The target is ubiquinone biosynthesis protein COQ4 homolog, mitochondrial.

Target sequence: MSLNIKTLRAFNAARRTTRGPLWAVFPAVSLGQHQHTDLGSGVNYDRLYRGHISTNPLQKALLSVGSGLAALHDPYRHDMVAVLGETTGHLTLLKLRDRMKNDPEGDSILRERPRIRLSTLDLSHMRTLPDGSLGREYLRFLEDNRVTPDSRADVKFVDSEELAYVMQRYREVHDLLHTLLGMPTNMLGEVAVKWFEAAQTGLPMCILGAVLGPLRLSGRRLQPLVTSLGPWALRSGSRARCVLNVFYERRWDQSLESLREELGIEPPPPLKPPTPQRPPPPDA

Starting binder sequence: MKKLIDRFQRYHERALYLLFNGQNNPELQYLFEKMAEIFFEMLNDDDDDDDDDFLRFFIFFFLFQ

Predicted complex (target, then binder):
Amino acid sequence: MSLNIKTLRAFNAARRTTRGPLWAVFPAVSLGQHQHTDLGSGVNYDRLYRGHISTNPLQKALLSVGSGLAALHDPYRHDMVAVLGETTGHLTLLKLRDRMKNDPEGDSILRERPRIRLSTLDLSHMRTLPDGSLGREYLRFLEDNRVTPDSRADVKFVDSEELAYVMQRYREVHDLLHTLLGMPTNMLGEVAVKWFEAAQTGLPMCILGAVLGPLRLSGRRLQPLVTSLGPWALRSGSRARCVLNVFYERRWDQSLESLREELGIEPPPPLKPPTPQRPPPPDA
Amino acid sequence: MKKLIDRFQRYHERALYLLFNGQNNPELQYLFEKMAEIFFEMLNDDDDDDDDDFLRFFIFFFLFQ
Repeated sequence: MSLNIKTLRAFNAARRTTRGPLWAVFPAVSLGQHQHTDLGSGVNYDRLYRGHISTNPLQKALLSVGSGLAALHDPYRHDMVAVLGETTGHLTLLKLRDRMKNDPEGDSILRERPRIRLSTLDLSHMRTLPDGSLGREYLRFLEDNRVTPDSRADVKFVDSEELAYVMQRYREVHDLLHTLLGMPTNMLGEVAVKWFEAAQTGLPMCILGAVLGPLRLSGRRLQPLVTSLGPWALRSGSRARCVLNVFYERRWDQSLESLREELGIEPPPPLKPPTPQRPPPPDA
Repeated sequence: MKKLIDRFQRYHERALYLLFNGQNNPELQYLFEKMAEIFFEMLNDDDDDDDDDFLRFFIFFFLFQ
């Protein structure tokens, strides 16, 4: 069944003819008395994990619209991208969790709950690793971009501890994907990574970023995206082993070439070596 | 359409502020009710601008989540 404008207008007309408040025509709104969080009261007495914010399905829908509009208006609102991903990702997170459980390495990640944080990384050891190793190149990424793994926001709006971990793991893995895919942090590289992530994960925020991100590229950069980088990113994302199923914390000394081959990630197409262009930092 | 989006975003930002600070107050219920009212006004807007088509696609996408 497809949702269309006629269906939405019929719903609104029915609301007007019933003279009731808008929420009276949604069963999910009338079920609001079953949530852990009362609308307007804000009592969060049943936290599922540290930092959890309980919201009902209507609240999640409204937050996703608001955060999506904010991110569309200003893509550097990383806080809005985070809220968008958390309020729209439930069904996809279930599928990703199941994919992880069906892979022995992914299942061990779900059981052991490793984190990629400053407190869990041995940065001095990673600095001693050879050039081209995962750990050395990830450290180089952090230093070149002046970020840490701790700069990612914590998950708040996911209503399952296990699924919140999957979302948090995805955020931590995202920085590693620039290293793994050999993509710079400039706009073209970010869009290519988003195409890979959309194909790998199916997360709604990745799909939106993949569809809308090219609108920010000049025609000169759009052409290599459409002709080489995009098709490569989609093929690699569709064919490669799920990148969430890799226990990166156990593989810092593995070469990137070996890891790409193990995952089935095609070598990136040759890019002309433009001067790498970092997006301006939000705080510049 | 722009006026509707601006009003929605003001309520949205305030609601997020309250949620992030753990504030339990009756204002949250009011904010979400206003956001819902404005959202359905946005769905019924008859403006056929191409930018509005993007916004309708965006809104349609979230209704399937």

All structures and binding changes described here are computational predictions, not experimental observations.

## Trial 1

Predicted effect on affinity of binder substitutions H12L, N24Y, E27T and F39E: strongly detrimental. The variant has no reliable pose. In the starting binder, H12 hydrogen-bonds to the backbone of target L63 and S67, while F39 rests against target L62 and V65. Putting a charge beside those hydrocarbon side chains is plausibly costly, though that effect is not isolated. The starting design remains the baseline.

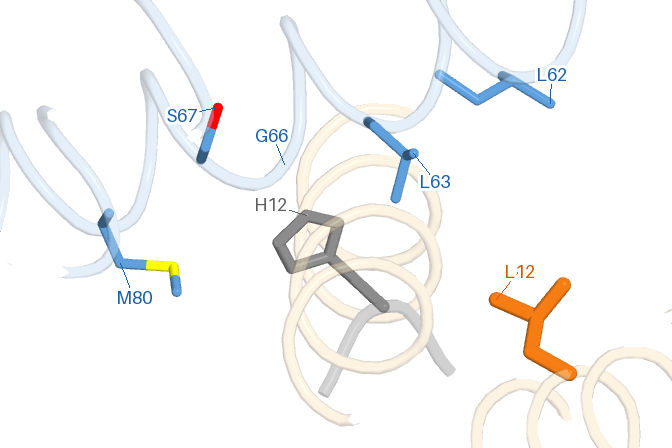
H12L overlaid on the baseline pose, with the old side chain gray, the new one orange, and target L63, G66, S67 and M80 blue. Here and below, any dashes link polar atoms that lie close in one sampled model; the description keeps to bonds found in a majority of the models.

## Trial 2

Modelled binding after N24H, L28E and F58H: about unchanged. The pose shifts and binder position 58 lets go of target L208, suggesting that this phenylalanine is dispensable here. The other substituted positions have no stable contact before or after. The baseline stays.

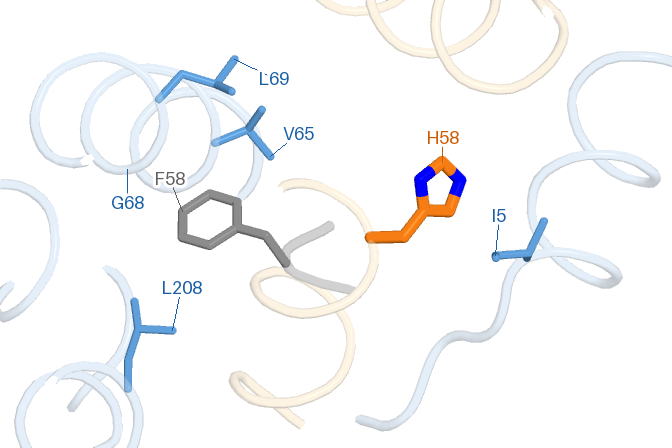
F58H with target V65, G68, L69 and L208.

## Trial 3

The binder receives N24G, F54L and L63M. The predicted outcome for binding is essentially no change. Binder L63 touches target L3, and methionine gives this up in a shifted pose at no evident cost. Positions 24 and 54 remain unengaged. Nothing is carried forward.

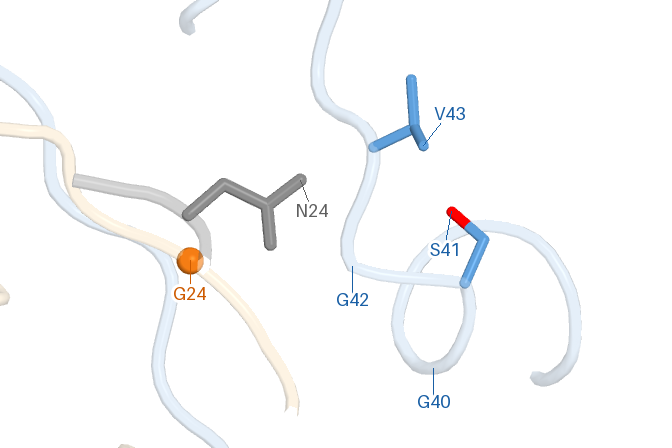
N24G with target G40, S41, G42 and V43.

## Trial 4

Carrying P26M, L28Y and F32S, the binder is expected to attach far less firmly. Binder F32 covers target Q59, L62 and L63, whereas serine only grazes the first two. Binder Y28 reaches target Q59, but the pose shifts: H12 loses its hydrogen bond to target L63, L16 leaves target F157, and F39 leaves target L62. A small polar residue at 32 probably undermines the surrounding hydrophobic cluster. The baseline holds.

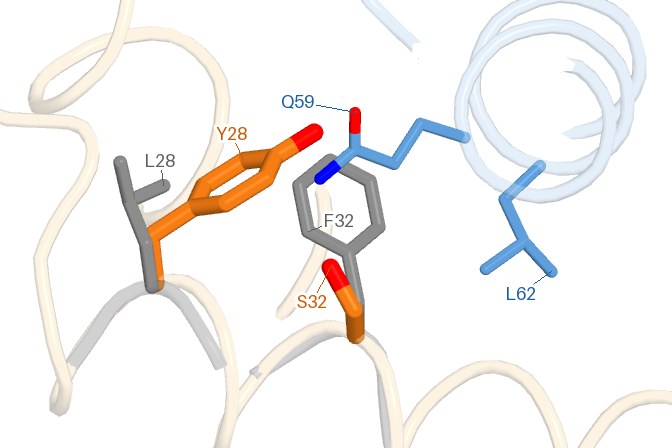
F32S and L28Y beside target Q59 and L62, with the old binder overlaid on the new pose.

## Trial 5

Predicted effect on affinity of H12F, F39A and F40M: beneficial. Binder F12 forfeits histidine's hydrogen bonds but stays against target L63, G66 and S67 and adds target M80, so a nonpolar ring may suit this site better. A39 only brushes target L62, and position 40 moves from target F11 and L22 to target F26. In the shifted pose, binder F57 meets target L3, F60 meets target F11, and Q65 hydrogen-bonds to the backbone of target T87. No single substitution can take the credit, and all three enter the baseline.

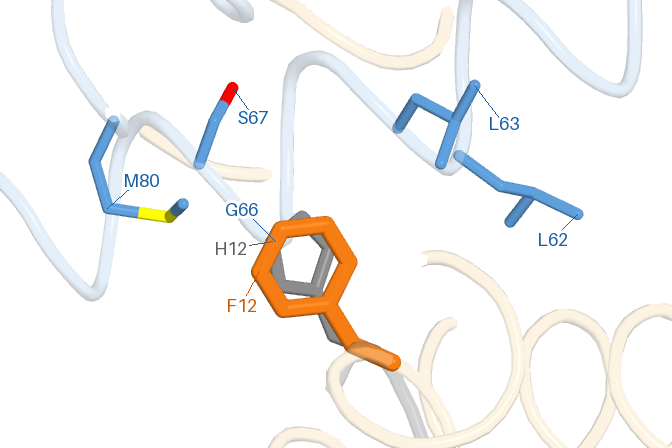
H12F with target L63, G66, S67 and M80.

## Trial 6

Modelled binding after F8W, M35F, D46Y and L63I: sharply reduced. No dependable pose emerges. In the baseline, binder F8 lies against target L62, V65 and G66, M35 against target L62, and binder L63 against target F26 and V65. Bulkier side chains at 8 and 35 may crowd this target helix. The substitutions are dropped.

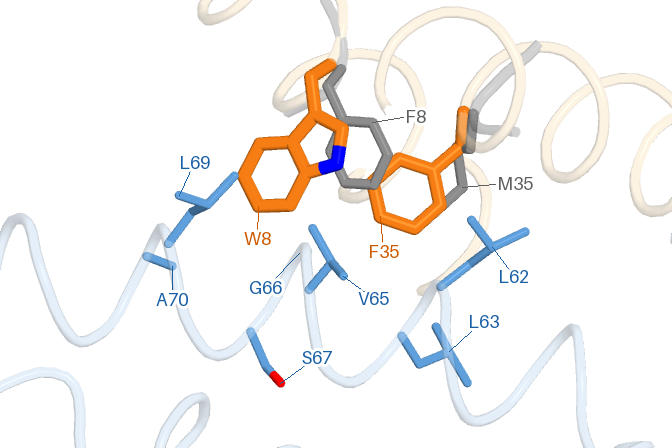
F8W and M35F overlaid on the baseline pose, with target L62, V65 and G66.

## Trial 7

Q29S, L43H and F57M are made in the binder. The computed outcome for binding is a decline. Position 57 loses target L3, position 29 loses its faint contact with target L39 and G40, and binder Q65 no longer hydrogen-bonds to target T87. These peripheral losses may add up. The baseline is retained.

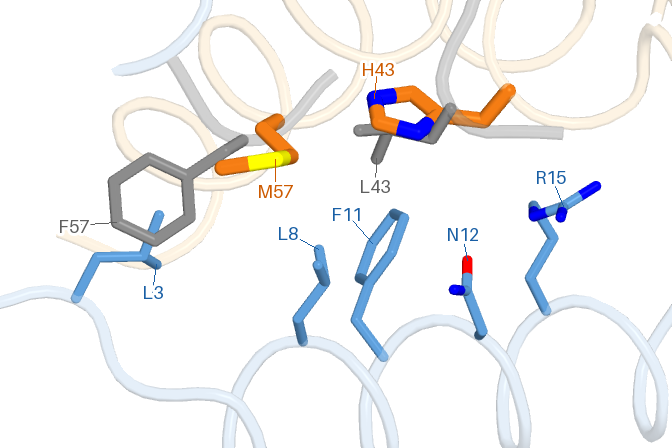
F57M and L43H with target L3, L8, F11 and N12.

## Trial 8

With N24D, L28Q and A36L, the binder is predicted to hold about as firmly. Binder L36 keeps alanine's contact with target L62 and extends to target L58, while Q28 skims target L39, S41 and Q59. Binder L16 loses target V83, perhaps offsetting those gains. The baseline stays.

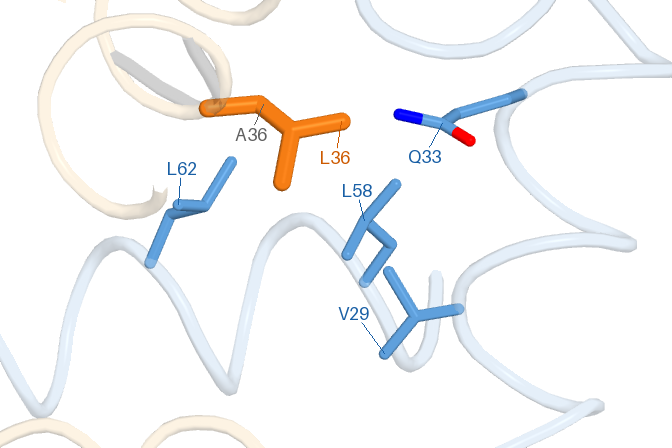
A36L near target L58 and L62, with the old binder overlaid on the new pose.

## Trial 9

Expected effect on affinity of E33Q, F58L, I59V and F62L: beneficial. Binder L62 keeps target S64 and L84, exchanges target T88 for V65, and hydrogen-bonds through its backbone to target S64. Binder L58 retains only target L208, V59 stays on target V65, and Q33 releases target L39. As the pose shifts, binder I5 replaces Q9 against target L69. Smaller aliphatic side chains may let the third helix seat better, although their effects are not separated. This variant becomes the baseline.

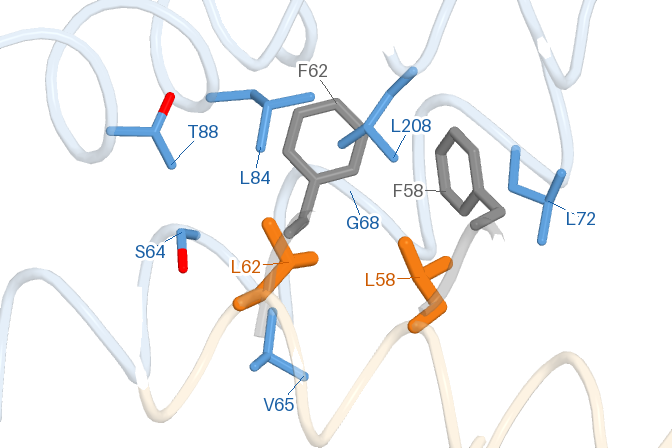
F62L and F58L with target S64, V65, L84 and L208.

## Trial 10

Predicted binding after A39F, D45E, F60V and F64I: reduced. The restored binder F39 regains target L62 and V65, while F54 reaches target L72 and F61 target P204. However, binder V59 leaves target V65, the hydrogen bond to target S64 disappears, and Q9 replaces I5 at target L69. The ring at 39 may compete with the third helix for space. The baseline keeps alanine, and the other substitutions are dropped too.

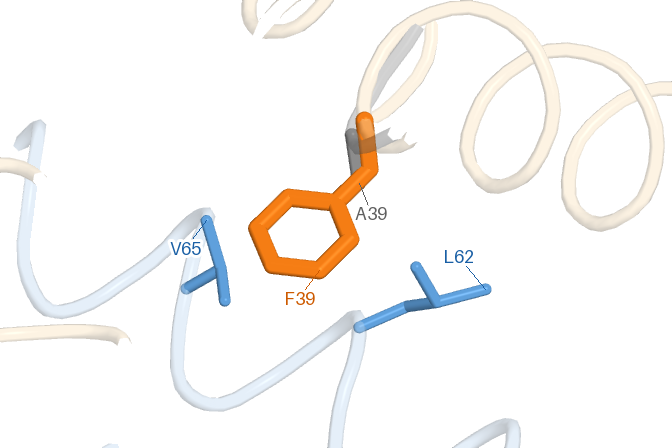
A39F beside target L62 and V65, with the old binder overlaid on the new pose.

## Trial 11

The binder takes on M40W, R56L and F57L. The modelled result is weaker binding. None of these positions steadily engages the target in the baseline. W40 now reaches target R15 and P21, but the pose shifts and binder I5 again yields target L69 to Q9. The added contact may come at the expense of the central fit. Nothing is kept.

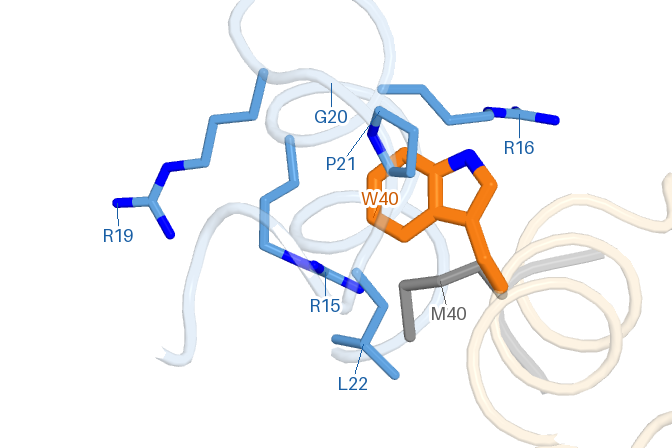
M40W near target R15 and P21, with the old binder overlaid on the new pose.

## Trial 12

Carrying F12G, L19P and F64I, the binder is expected to attach much less firmly. It cannot be placed reliably. Glycine removes the ring that lies over target L63, G66, S67 and M80, and proline replaces a leucine nestled among target I53, T55, L63 and F157. Both residues disfavor helices, so the binder's first helix may also be destabilized. The baseline holds.

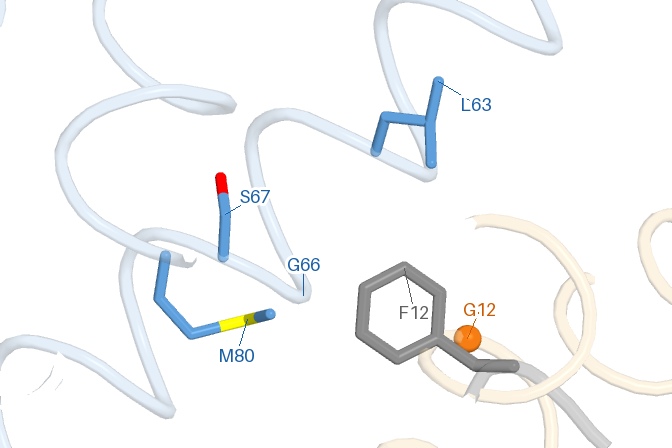
F12G with target L63, G66, S67 and M80.

## Trial 13

Effect on affinity of F20E, N24D and F60A: little or none expected. Binder F20 contacts target I53, K156 and F157. In a shifted pose, glutamate keeps only the lysine and forms a salt bridge with it, which may compensate for the lost hydrophobic contact. The baseline is unchanged.

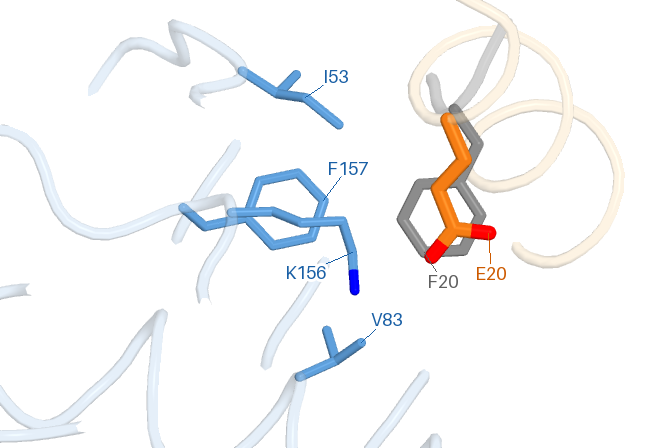
F20E with target I53, K156 and F157.

## Trial 14

Computed binding after D46E, L55Y, L62D and Q65H: reduced. The binder adopts a different pose. Its D62 abandons target S64, V65 and L84 for a salt bridge with target R216, while H65 loses the hydrogen bond to target T87 and only grazes target E190. A carboxylate probably fits poorly in leucine's largely nonpolar site. The variant is set aside.

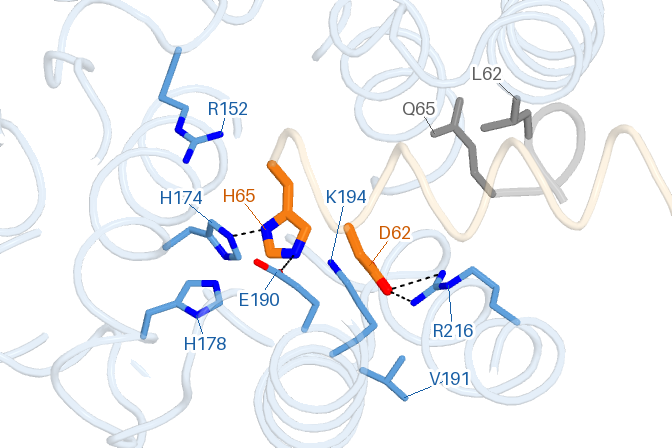
L62D and Q65H near target E190 and R216, with the old binder overlaid on the new pose.

## Trial 15

A36I, L43Y and D48E are introduced. The predicted outcome for binding is a decline. Binder I36 adds target L58, and Y43 hydrogen-bonds to target T18 and, through its backbone, to target R15. Yet the pose shifts and binder Q9 once more displaces I5 at target L69, a change that may outweigh the new bonds. The baseline stays.

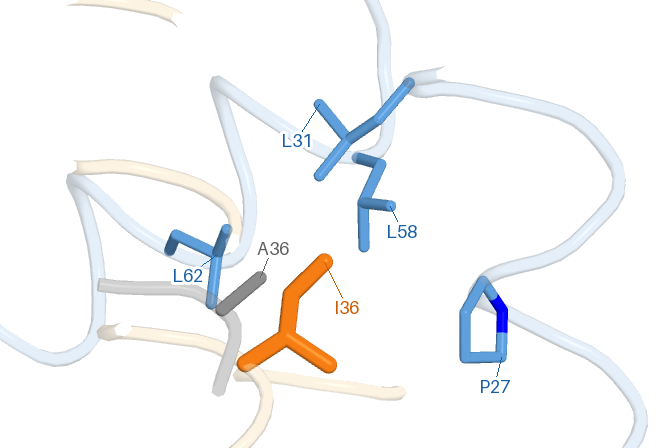
A36I with target P27, L31, L58 and L62.

## What the target wants

The best predicted design comes from trial 9 and carries H12F, E33Q, F39A, F40M, F58L, I59V and F62L.

Final binder sequence: MKKLIDRFQRYFERALYLLFNGQNNPELQYLFQKMAEIAMEMLNDDDDDDDDDFLRFLVFFLLFQ

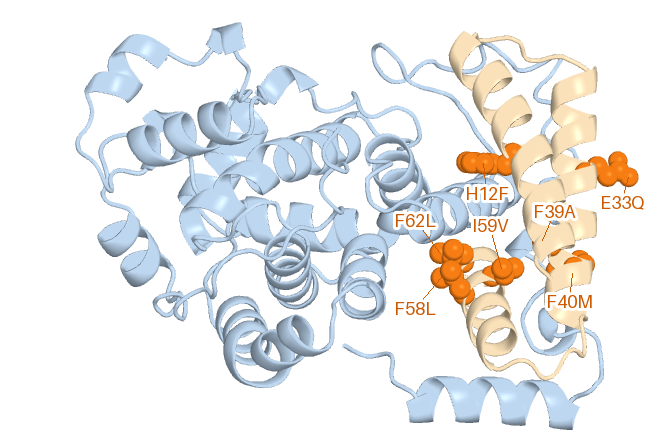
The final complex, with the target pale blue, the binder pale orange, and side chains that differ from the start as orange spheres.

The predictions favor a hydrophobic binder face around the target helix spanning Q59 to L69. Phenylalanines at binder positions 8, 12 and 32 cover that helix, supported by I5 and M35, while binder L16 and L19 reach target F157. Position 20 accepts either phenylalanine or a glutamate paired with target K156. The favored combination also has a small residue at binder position 39, aliphatic side chains at 58, 59 and 62 facing target L208, V65 and L84, and binder Q65 bonded to the backbone of target T87.

The predictions argue against glycine or proline at the first helix's contact positions, serine at 32, acidic residues at 39 or 62, and extra bulk at 8 and 35, though each lesson comes from grouped substitutions. New contacts bring no predicted gain in the variants where binder I5 loses target L69.